# Designing a nanobody against an Lrp/AsnC family regulator

The target is an Lrp/AsnC family transcriptional regulator from Bacteroidota.

Target sequence: MDIKIDEFDQKIMEILQRNARTTIKEIAGEVGMSSTPVFERIKKLEKHGYIDRYVALLNEAKLGYKMVAFVQISLTLHNLDEVNAFVDRITAFPEVMECYHTTGESDFLVKILVRDMDRFNEFILYKLSEIENLGHVRTQFALSTRKRTTEIGFK

Starting nanobody, numbered sequentially along its chain: QVQLVESGGGLVQAGGSLRLSCAASGYTSGIFAMGWYRQAPGKERELVAGINMRDGTTYYADSVKGRFTISRDNAKNTVYLQMNSLKPEDTAVYYCAAFLLGSNLLAYWGQGTQVTVSS

A model of the two together, with the target as the first chain:
Amino acid sequence: MDIKIDEFDQKIMEILQRNARTTIKEIAGEVGMSSTPVFERIKKLEKHGYIDRYVALLNEAKLGYKMVAFVQISLTLHNLDEVNAFVDRITAFPEVMECYHTTGESDFLVKILVRDMDRFNEFILYKLSEIENLGHVRTQFALSTRKRTTEIGFK
Amino acid sequence: QVQLVESGGGLVQAGGSLRLSCAASGYTSGIFAMGWYRQAPGKERELVAGINMRDGTTYYADSVKGRFTISRDNAKNTVYLQMNSLKPEDTAVYYCAAFLLGSNLLAYWGQGTQVTVSS
């Protein structure tokens, strides 16, 4: 444990999770501090890795990325070298948004984002099918996204 | 549940032609795409050509565009690969694949057919 997170640090992180462009002045007003200690607390949270990084979240649908698939994958070979080779290869595909090594019947759960079914077929044909270590593969398409958030609740 | 039988491979001189066939049998009702893949010794398996069995859309690796043509017999779940202007670099085992809706496998694969192009 590098540092202790107090209630003000937590409030600052809550604000930044909702909108990272919230100014130091606005944060200070909301948490009841002056700007200097807010700035110093944010630097502390960044230095110690509690704030990992800042990114823009893009509107996937407006950019034409309308199809989400969740693919469960079992490998035929499970030694460390084969597992690492699979992970390196699957995570290099830009269509792969998330990859999880899971418990249960399947080895991995992979989230794929593409424009449409034709682009999904191309991903299967050009990319996924070239991986020889695949056993069972089960695909589920999301009919809609009902909630997607990066926000951690501190309750 | 799906069986794939490839045929048409063999030895040919550079510049020559071959035609591969792949017939799918068994439980074929869910096949949405078929394709040809190849693997040379010491290399990874790569897509050569694919075809969407519903609408006939074709897909090709850049290395074979203009030389190879994939086609299908709509009634028989059979695909053909016409390989023209063959090069020594085309030497590989060619595998047919069928992709099924609702399957726990990504694809069903044939046993492969050898294509050897001599210089």
């Amino acid at each position: 444990m590098d540092i202790k997170i107090d209630e003000f640090d937590q409030k600052i992180m809550e604000i930044l999770q909702r909108n990272a462009r919230t100014t130091i002045k606005e944060i200070a007003g909301e948490v009841g501090m002056s700007s200097t200690p807010v700035f110093e607390r944010i630097k502390k949270l960044e230095k110690h890795g509690y704030i990992d990084r800042y990114v823009a979240l893009l509107n996937e649908a407006k950019l034409g990325y309308k199809m989400v698939a969740f693919v469960q994958i079992s490998l035929t070979l499970h030694n460390l070298d084969e597992v690492n080779a699979f992970v390196d290869r699957i995570t290099a595909f830009p269509e792969v948004m998330e990859c999880y090594h899971t418990t249960g019947e399947s080895d991995f759960l992979v989230k794929i984002l593409v424009r449409d079914m034709d682009r999904f077929n191309e991903f299967i044909l050009y990319k996924l099918s070239e991986i020889e270590n695949l056993g069972h593969v089960r695909t589920q398409f999301a009919l809609s996204t009902r909630k997607r958030t990066t926000e951690i609740g501190f309750k | 549940q799906v069986q794939l039988v490839e045929s048409g491979g063999g030895l040919v001189q550079a510049g020559g032609s071959l035609r591969l066939s792949c017939a799918a049998s068994g439980y074929t009702s869910g096949i949405f795409a078929m394709g040809w893949y190849r693997q040379a010794p010491g290399k990874e398996r790569e897509l050569v050509a694919g075809i969407n069995m519903r609408d006939g859309t074709t897909y090709y690796a850049d290395s074979v565009k203009g030389r190879f043509t994939i086609s299908r017999d709509n009634a028989k779940n059979t695909v053909y690969l016409q390989m023209n202007s063959l090069k020594p670099e085309d030497t590989a085992v060619y595998y047919c694949a069928a992709f099924l809706l609702g399957s726990n496998l990504l694809a069903y694969w044939g046993q492969g057919t050898q294509v050897t192009v001599s210089s």

All structures here are modelled, so every effect on binding is a prediction rather than a measurement.

## Tyrosine 59 to alanine

The nanobody's Tyr59, in CDR2, rests against target Glu122, Leu125 and Tyr126. What happens if it shrinks to alanine?

Predicted affinity decreases, and the variant has no reliable placement on the target. A methyl group probably cannot cover the helix surface that the ring does. The starting design remains the reference.

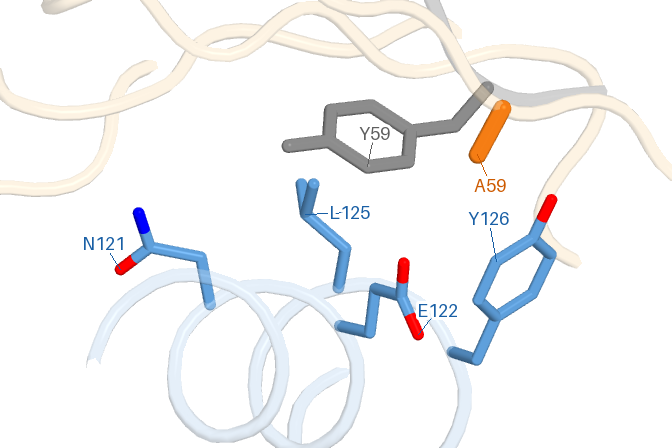
Tyrosine 59 to alanine beside target Asn121, Glu122, Leu125 and Tyr126, with the old side chain gray, the new one orange and target residues blue. Dashes in these pictures mark polar contacts in a single prediction; the text follows the consensus of the predictions, so the two can differ.

## Asparagine 104 to aspartate, leucine 106 to phenylalanine

In CDR3, Asn104 hydrogen-bonds through its backbone to target His136 and Val137, while Leu106 contacts target Ile124, Leu128, Ser129 and Val137. How do a negative charge and a ring fare together?

The modelled interaction gets much weaker. Without a trustworthy pose, neither substitution can be singled out, and both are dropped.

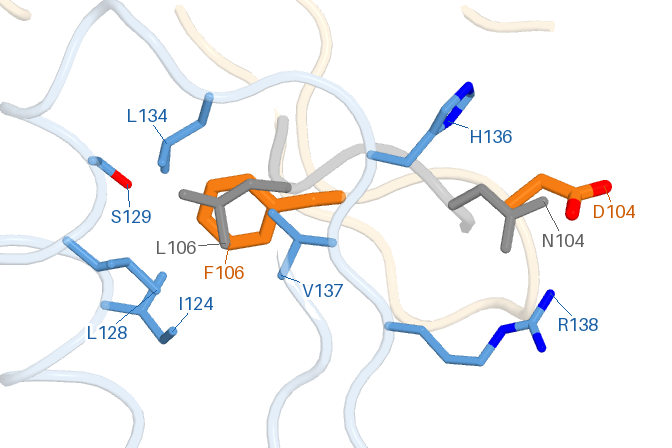
Asparagine 104 to aspartate and leucine 106 to phenylalanine, overlaid on the earlier pose near target Ile124, Leu128, His136 and Val137.

## Phenylalanine 99 to isoleucine

Phe99 in CDR3 lies on target Ile124, Leu125 and Ser129. Can another hydrophobic residue stand in?

Isoleucine is predicted to impair binding severely, and the docking becomes uncertain. This patch seems to need the ring's breadth or reach, so Phe99 stays.

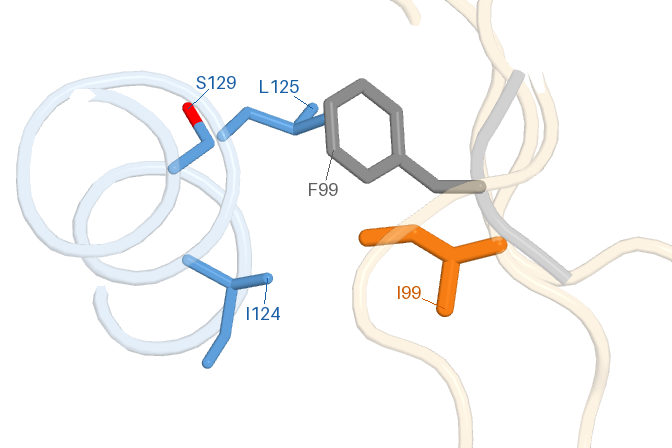
Phenylalanine 99 to isoleucine beside target Ile124, Leu125 and Ser129.

## Leucine 105 to arginine, leucine 106 to phenylalanine

The nanobody's Leu105 only grazes target Gly135, His136 and Val137, while Leu106 sits among target Ile124, Leu128, Ser129 and Val137. What do arginine and phenylalanine do here?

Predicted affinity increases, and this variant becomes the reference. Arg105 stays peripheral, but Phe106 reaches target Leu134 and forms a backbone hydrogen bond with Gly135. The nanobody shifts, giving up framework bonds to target Arg89, Ser129 and Glu132 while CDR1 and CDR2 gain contacts with target Asp118, Phe120 and Asn121. The ring may fill the hydrophobic pocket better, though the two substitutions share the credit.

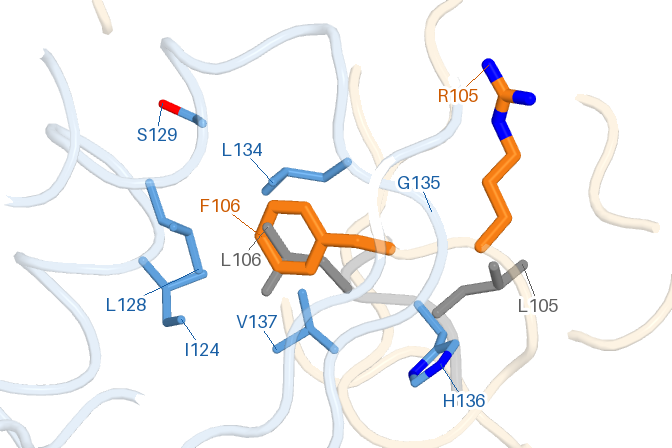
Leucine 105 to arginine and leucine 106 to phenylalanine near target Ile124, Leu128, Leu134, Gly135 and Val137.

## Leucine 101 to proline, glycine 102 to methionine

In CDR3, Leu101 touches target Phe120, and Gly102 pairs with the backbone of target Val137. How does the loop respond to proline and methionine?

The pair is predicted to weaken binding and is discarded. Pro101 adds contacts with target Ile124 and Thr139, and Met102 meets target Phe141. However, the nanobody loses hydrogen bonds to target Asn121, Gly135 and Val137, and its Asp55 approaches the like-charged target Asp118. These costs may outweigh the added packing.

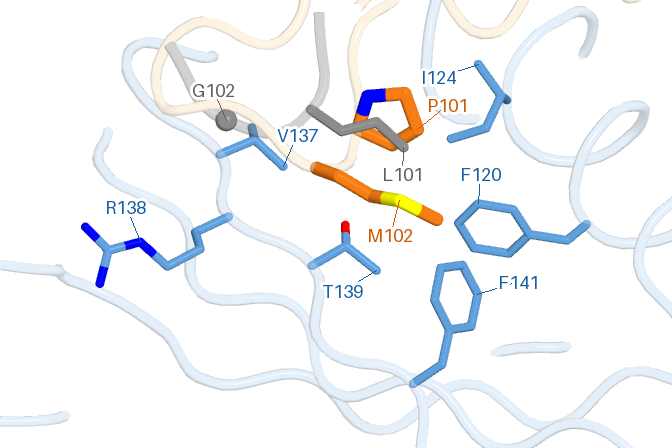
Leucine 101 to proline and glycine 102 to methionine near target Phe120, Ile124, Val137, Thr139 and Phe141.

## Glycine 102 to aspartate

What if the nanobody's Gly102, with its backbone bond to target Val137, alone becomes aspartate?

The modelled interaction gets much stronger, making this the new reference. Asp102 merely brushes target Val137 and Arg138, with no salt bridge. Its neighbors gain instead: Ser103 takes over the bond to Val137, and Leu101 adds a hydrogen bond to target Thr139 and contact with Phe141. Replacing flexible glycine may settle the loop along the target's strand.

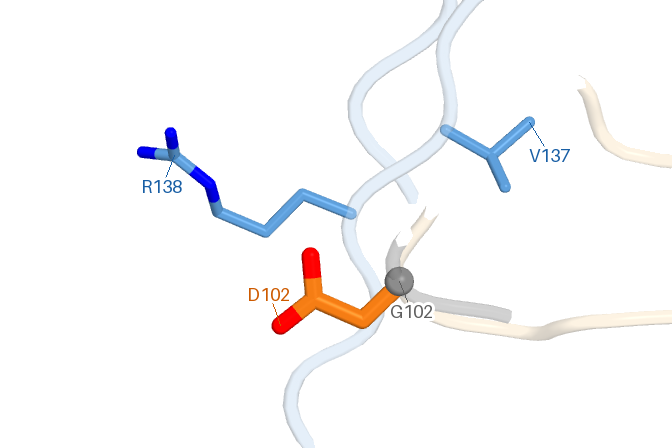
Glycine 102 to aspartate beside target Val137 and Arg138.

## Aspartate 102 to glycine, arginine 105 to phenylalanine

The nanobody's Asp102 lightly touches target Val137 and Arg138, and Arg105 skims target Gly135 and His136. What follows when they become glycine and phenylalanine?

Predicted affinity decreases sharply, leaving no dependable pose, and the reference stands. Restoring glycine presumably undoes the previous gain, and Phe105 may add to the loss.

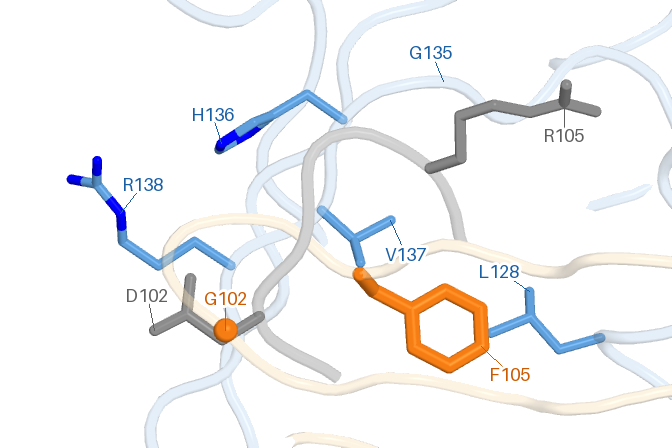
Aspartate 102 to glycine and arginine 105 to phenylalanine, overlaid on the earlier pose near target Gly135, His136, Val137 and Arg138.

## Asparagine 104 to aspartate

The nanobody's Asn104 now pairs with the backbone of target His136. What does aspartate do on its own?

Predicted affinity is essentially unchanged, so Asn104 stays. Asp104 keeps the backbone bond and adds a side-chain hydrogen bond to His136, whose value may be offset by the cost of shedding water from a charge.

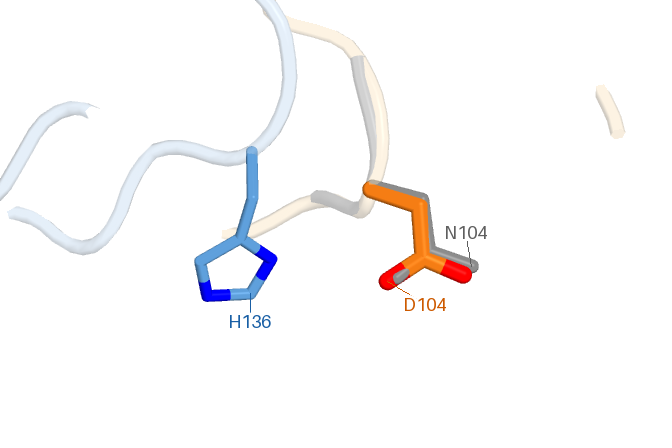
Asparagine 104 to aspartate beside target His136.

## Phenylalanine 32 to leucine, arginine 105 to glutamine

Phe32 in CDR1 covers target Met117, Phe120 and Asn121, while Arg105 skims target Gly135 and His136. Will leucine and glutamine serve?

Together they are predicted to weaken binding greatly, and neither is kept. Gln105 sits as loosely as arginine, but Leu32 makes only glancing contact with the helix, and the nanobody's Asp55 again nears target Asp118. Losing the ring is the likelier cause, although it is not tested alone.

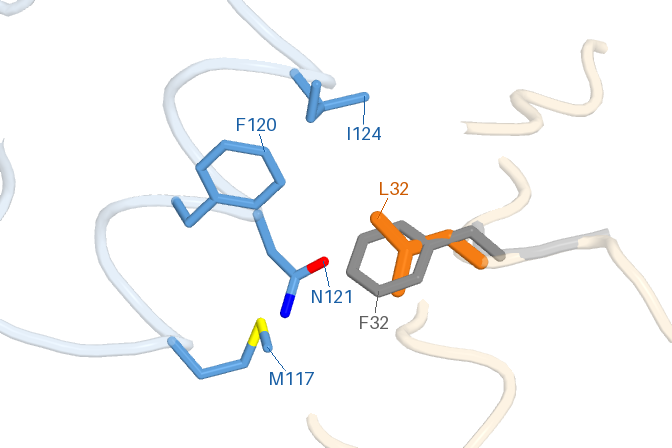
Phenylalanine 32 to leucine near target Met117, Phe120, Asn121 and Ile124.

## Serine 103 to glycine, phenylalanine 106 to leucine

The nanobody's Ser103 bonds to the backbone of target Val137, and Phe106 nestles among target Ile124, Leu128, Leu134 and Val137. What happens when both get smaller?

The modelled interaction gets far weaker, and the reference holds. Gly103 keeps its bond and adds one to target His136, whereas Leu106 no longer reaches target Ile124. An underfilled pocket is a plausible explanation.

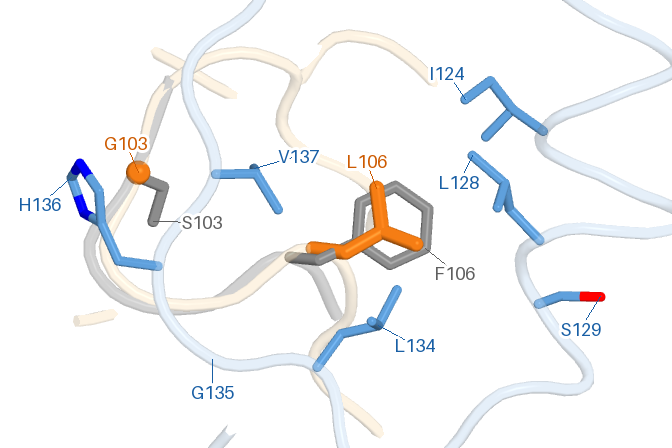
Serine 103 to glycine and phenylalanine 106 to leucine near target Ile124, Leu128, Leu134, His136 and Val137.

## Asparagine 52 to glycine, phenylalanine 106 to tryptophan

Asn52 in CDR2 hydrogen-bonds to target Asn121, and Phe106 occupies the pocket beside target Ile124 and Leu128. How does trimming one and enlarging the other play out?

Predicted affinity hardly moves, and the variant is set aside. Trp106 keeps the pocket contacts and adds target Ser129, but the nanobody loses hydrogen bonds to target Asn121 and His136. Gains and losses may cancel.

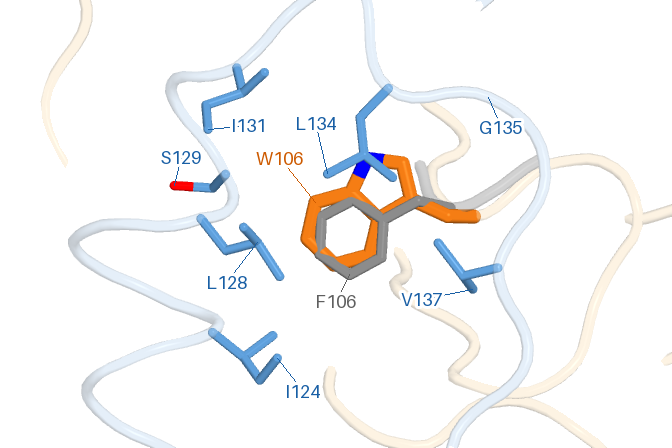
Phenylalanine 106 to tryptophan among target Ile124, Leu128, Ser129, Leu134 and Val137.

## Leucine 101 to isoleucine, serine 103 to threonine

The nanobody's Leu101 contacts target Phe120, Ile124 and Phe141 and bonds through its backbone to Thr139, while Ser103 pairs with target Val137. Does branching nearer the backbone matter?

This variant is predicted to impair binding and is not adopted. Ile101 stays on target Thr139 but loses the hydrophobic cluster, and Thr103 loses the bond to Val137. Either loss could be responsible.

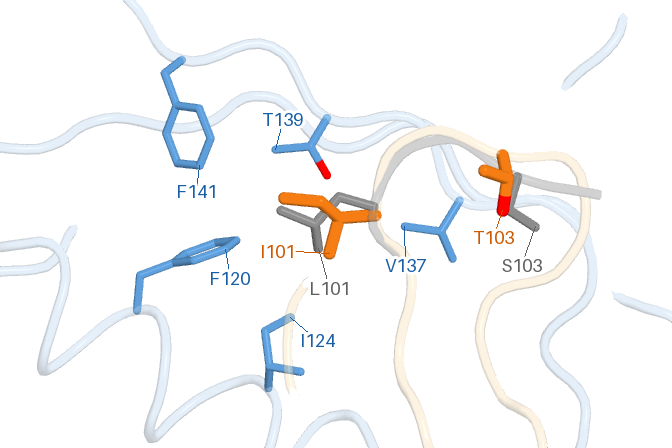
Leucine 101 to isoleucine and serine 103 to threonine near target Phe120, Ile124, Val137, Thr139 and Phe141.

## Aspartate 102 to glutamine, arginine 105 to serine

The nanobody's Asp102 and Arg105 sit loosely along the target from Gly135 to Arg138. What does removing both charges do?

The modelled interaction stays about as strong, so the reference is retained. Gln102 lies against target Arg138 and hydrogen-bonds to the backbone of Thr139, while Ser105 remains peripheral. Neither charge appears essential, at least when both go together.

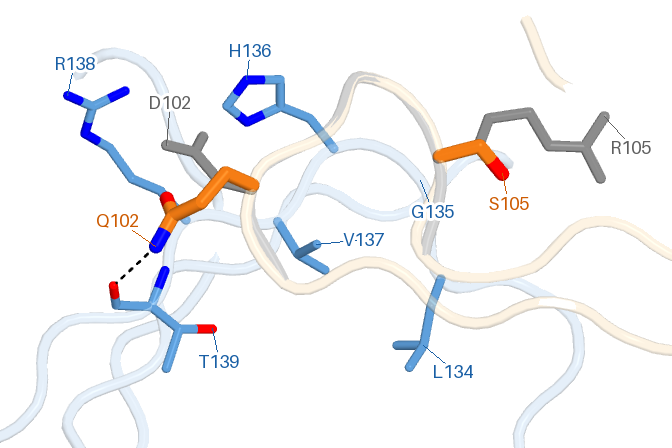
Aspartate 102 to glutamine and arginine 105 to serine along target residues Leu134 to Thr139.

## Leucine 101 to valine

The nanobody's Leu101 spans target Phe120, Ile124 and Phe141. Is valine enough?

Predicted affinity decreases, and leucine stays. Val101 preserves the backbone bonds to target Thr139 and still touches Ile124, but misses both phenylalanines. As with isoleucine, the side chain probably lacks the reach.

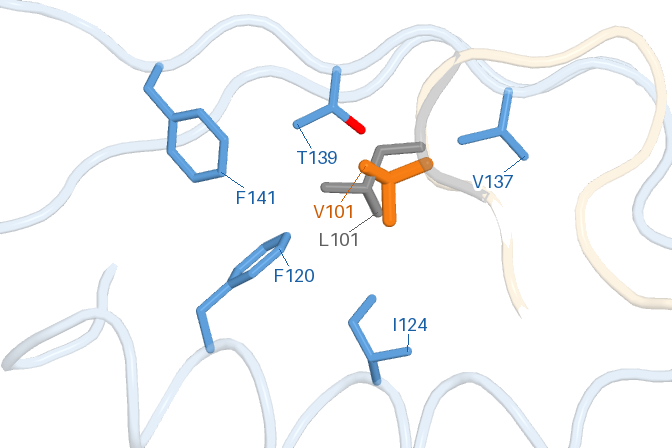
Leucine 101 to valine near target Phe120, Ile124, Thr139 and Phe141.

## Threonine 57 to arginine, serine 103 to glycine

Thr57 in CDR2 only just meets target Asp118, and Ser103 bonds to the backbone of target Val137. What do arginine and glycine bring?

The pair is predicted to strengthen binding and becomes the reference. Arg57 forms a salt bridge with target Asp118, the nanobody's Tyr59 settles against that same residue, and Gly103 keeps the bond to Val137. The charge pairing is the likely source, though arginine is not tested alone.

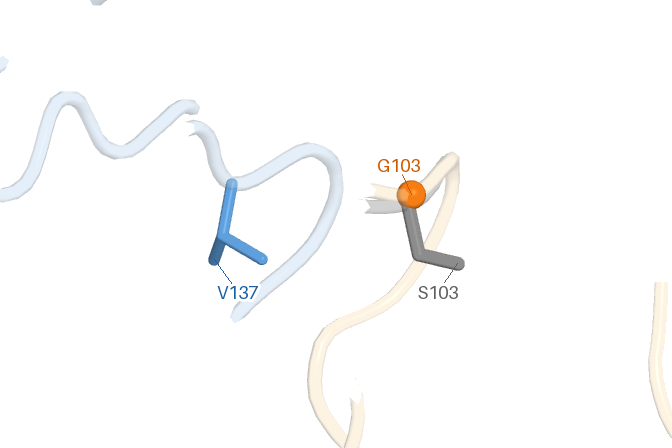
Serine 103 to glycine beside target Val137.

## What does this target want from a binder?

The best design carries Arg57, Asp102, Gly103, Arg105 and Phe106. It has a confidently modelled interface and much higher predicted affinity than the start.

Final sequence: QVQLVESGGGLVQAGGSLRLSCAASGYTSGIFAMGWYRQAPGKERELVAGINMRDGRTYYADSVKGRFTISRDNAKNTVYLQMNSLKPEDTAVYYCAAFLLDGNRFAYWGQGTQVTVSS

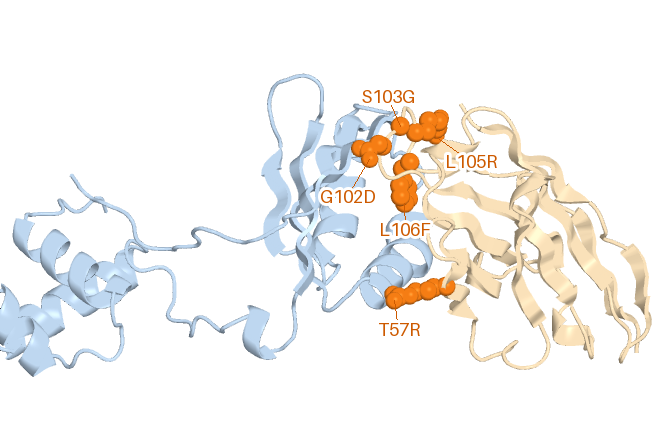
The final complex, with the target pale blue, the nanobody pale orange and side chains that differ from the start as orange spheres.

The predictions favor aromatic rings at nanobody positions 32, 59 and 99, covering the target helix around Phe120, Ile124 and Leu125. They favor another ring at 106, in the pocket formed by target Ile124, Leu128, Leu134 and Val137, and leucine at 101 to reach target Phe120 and Phe141.

They also favor a CDR3 backbone paired with the target from Gly135 to Thr139, with aspartate or possibly glutamine at 102 and a small residue at 103. Positions 104 and 105 appear to accept more than one polar side chain. In CDR2, Asn52 supplies a hydrogen bond to target Asn121, and a positive charge at 57 seems to suit target Asp118.

The predictions argue against shrinking the aromatic residues, placing isoleucine or valine at 101, and leaving glycine at 102.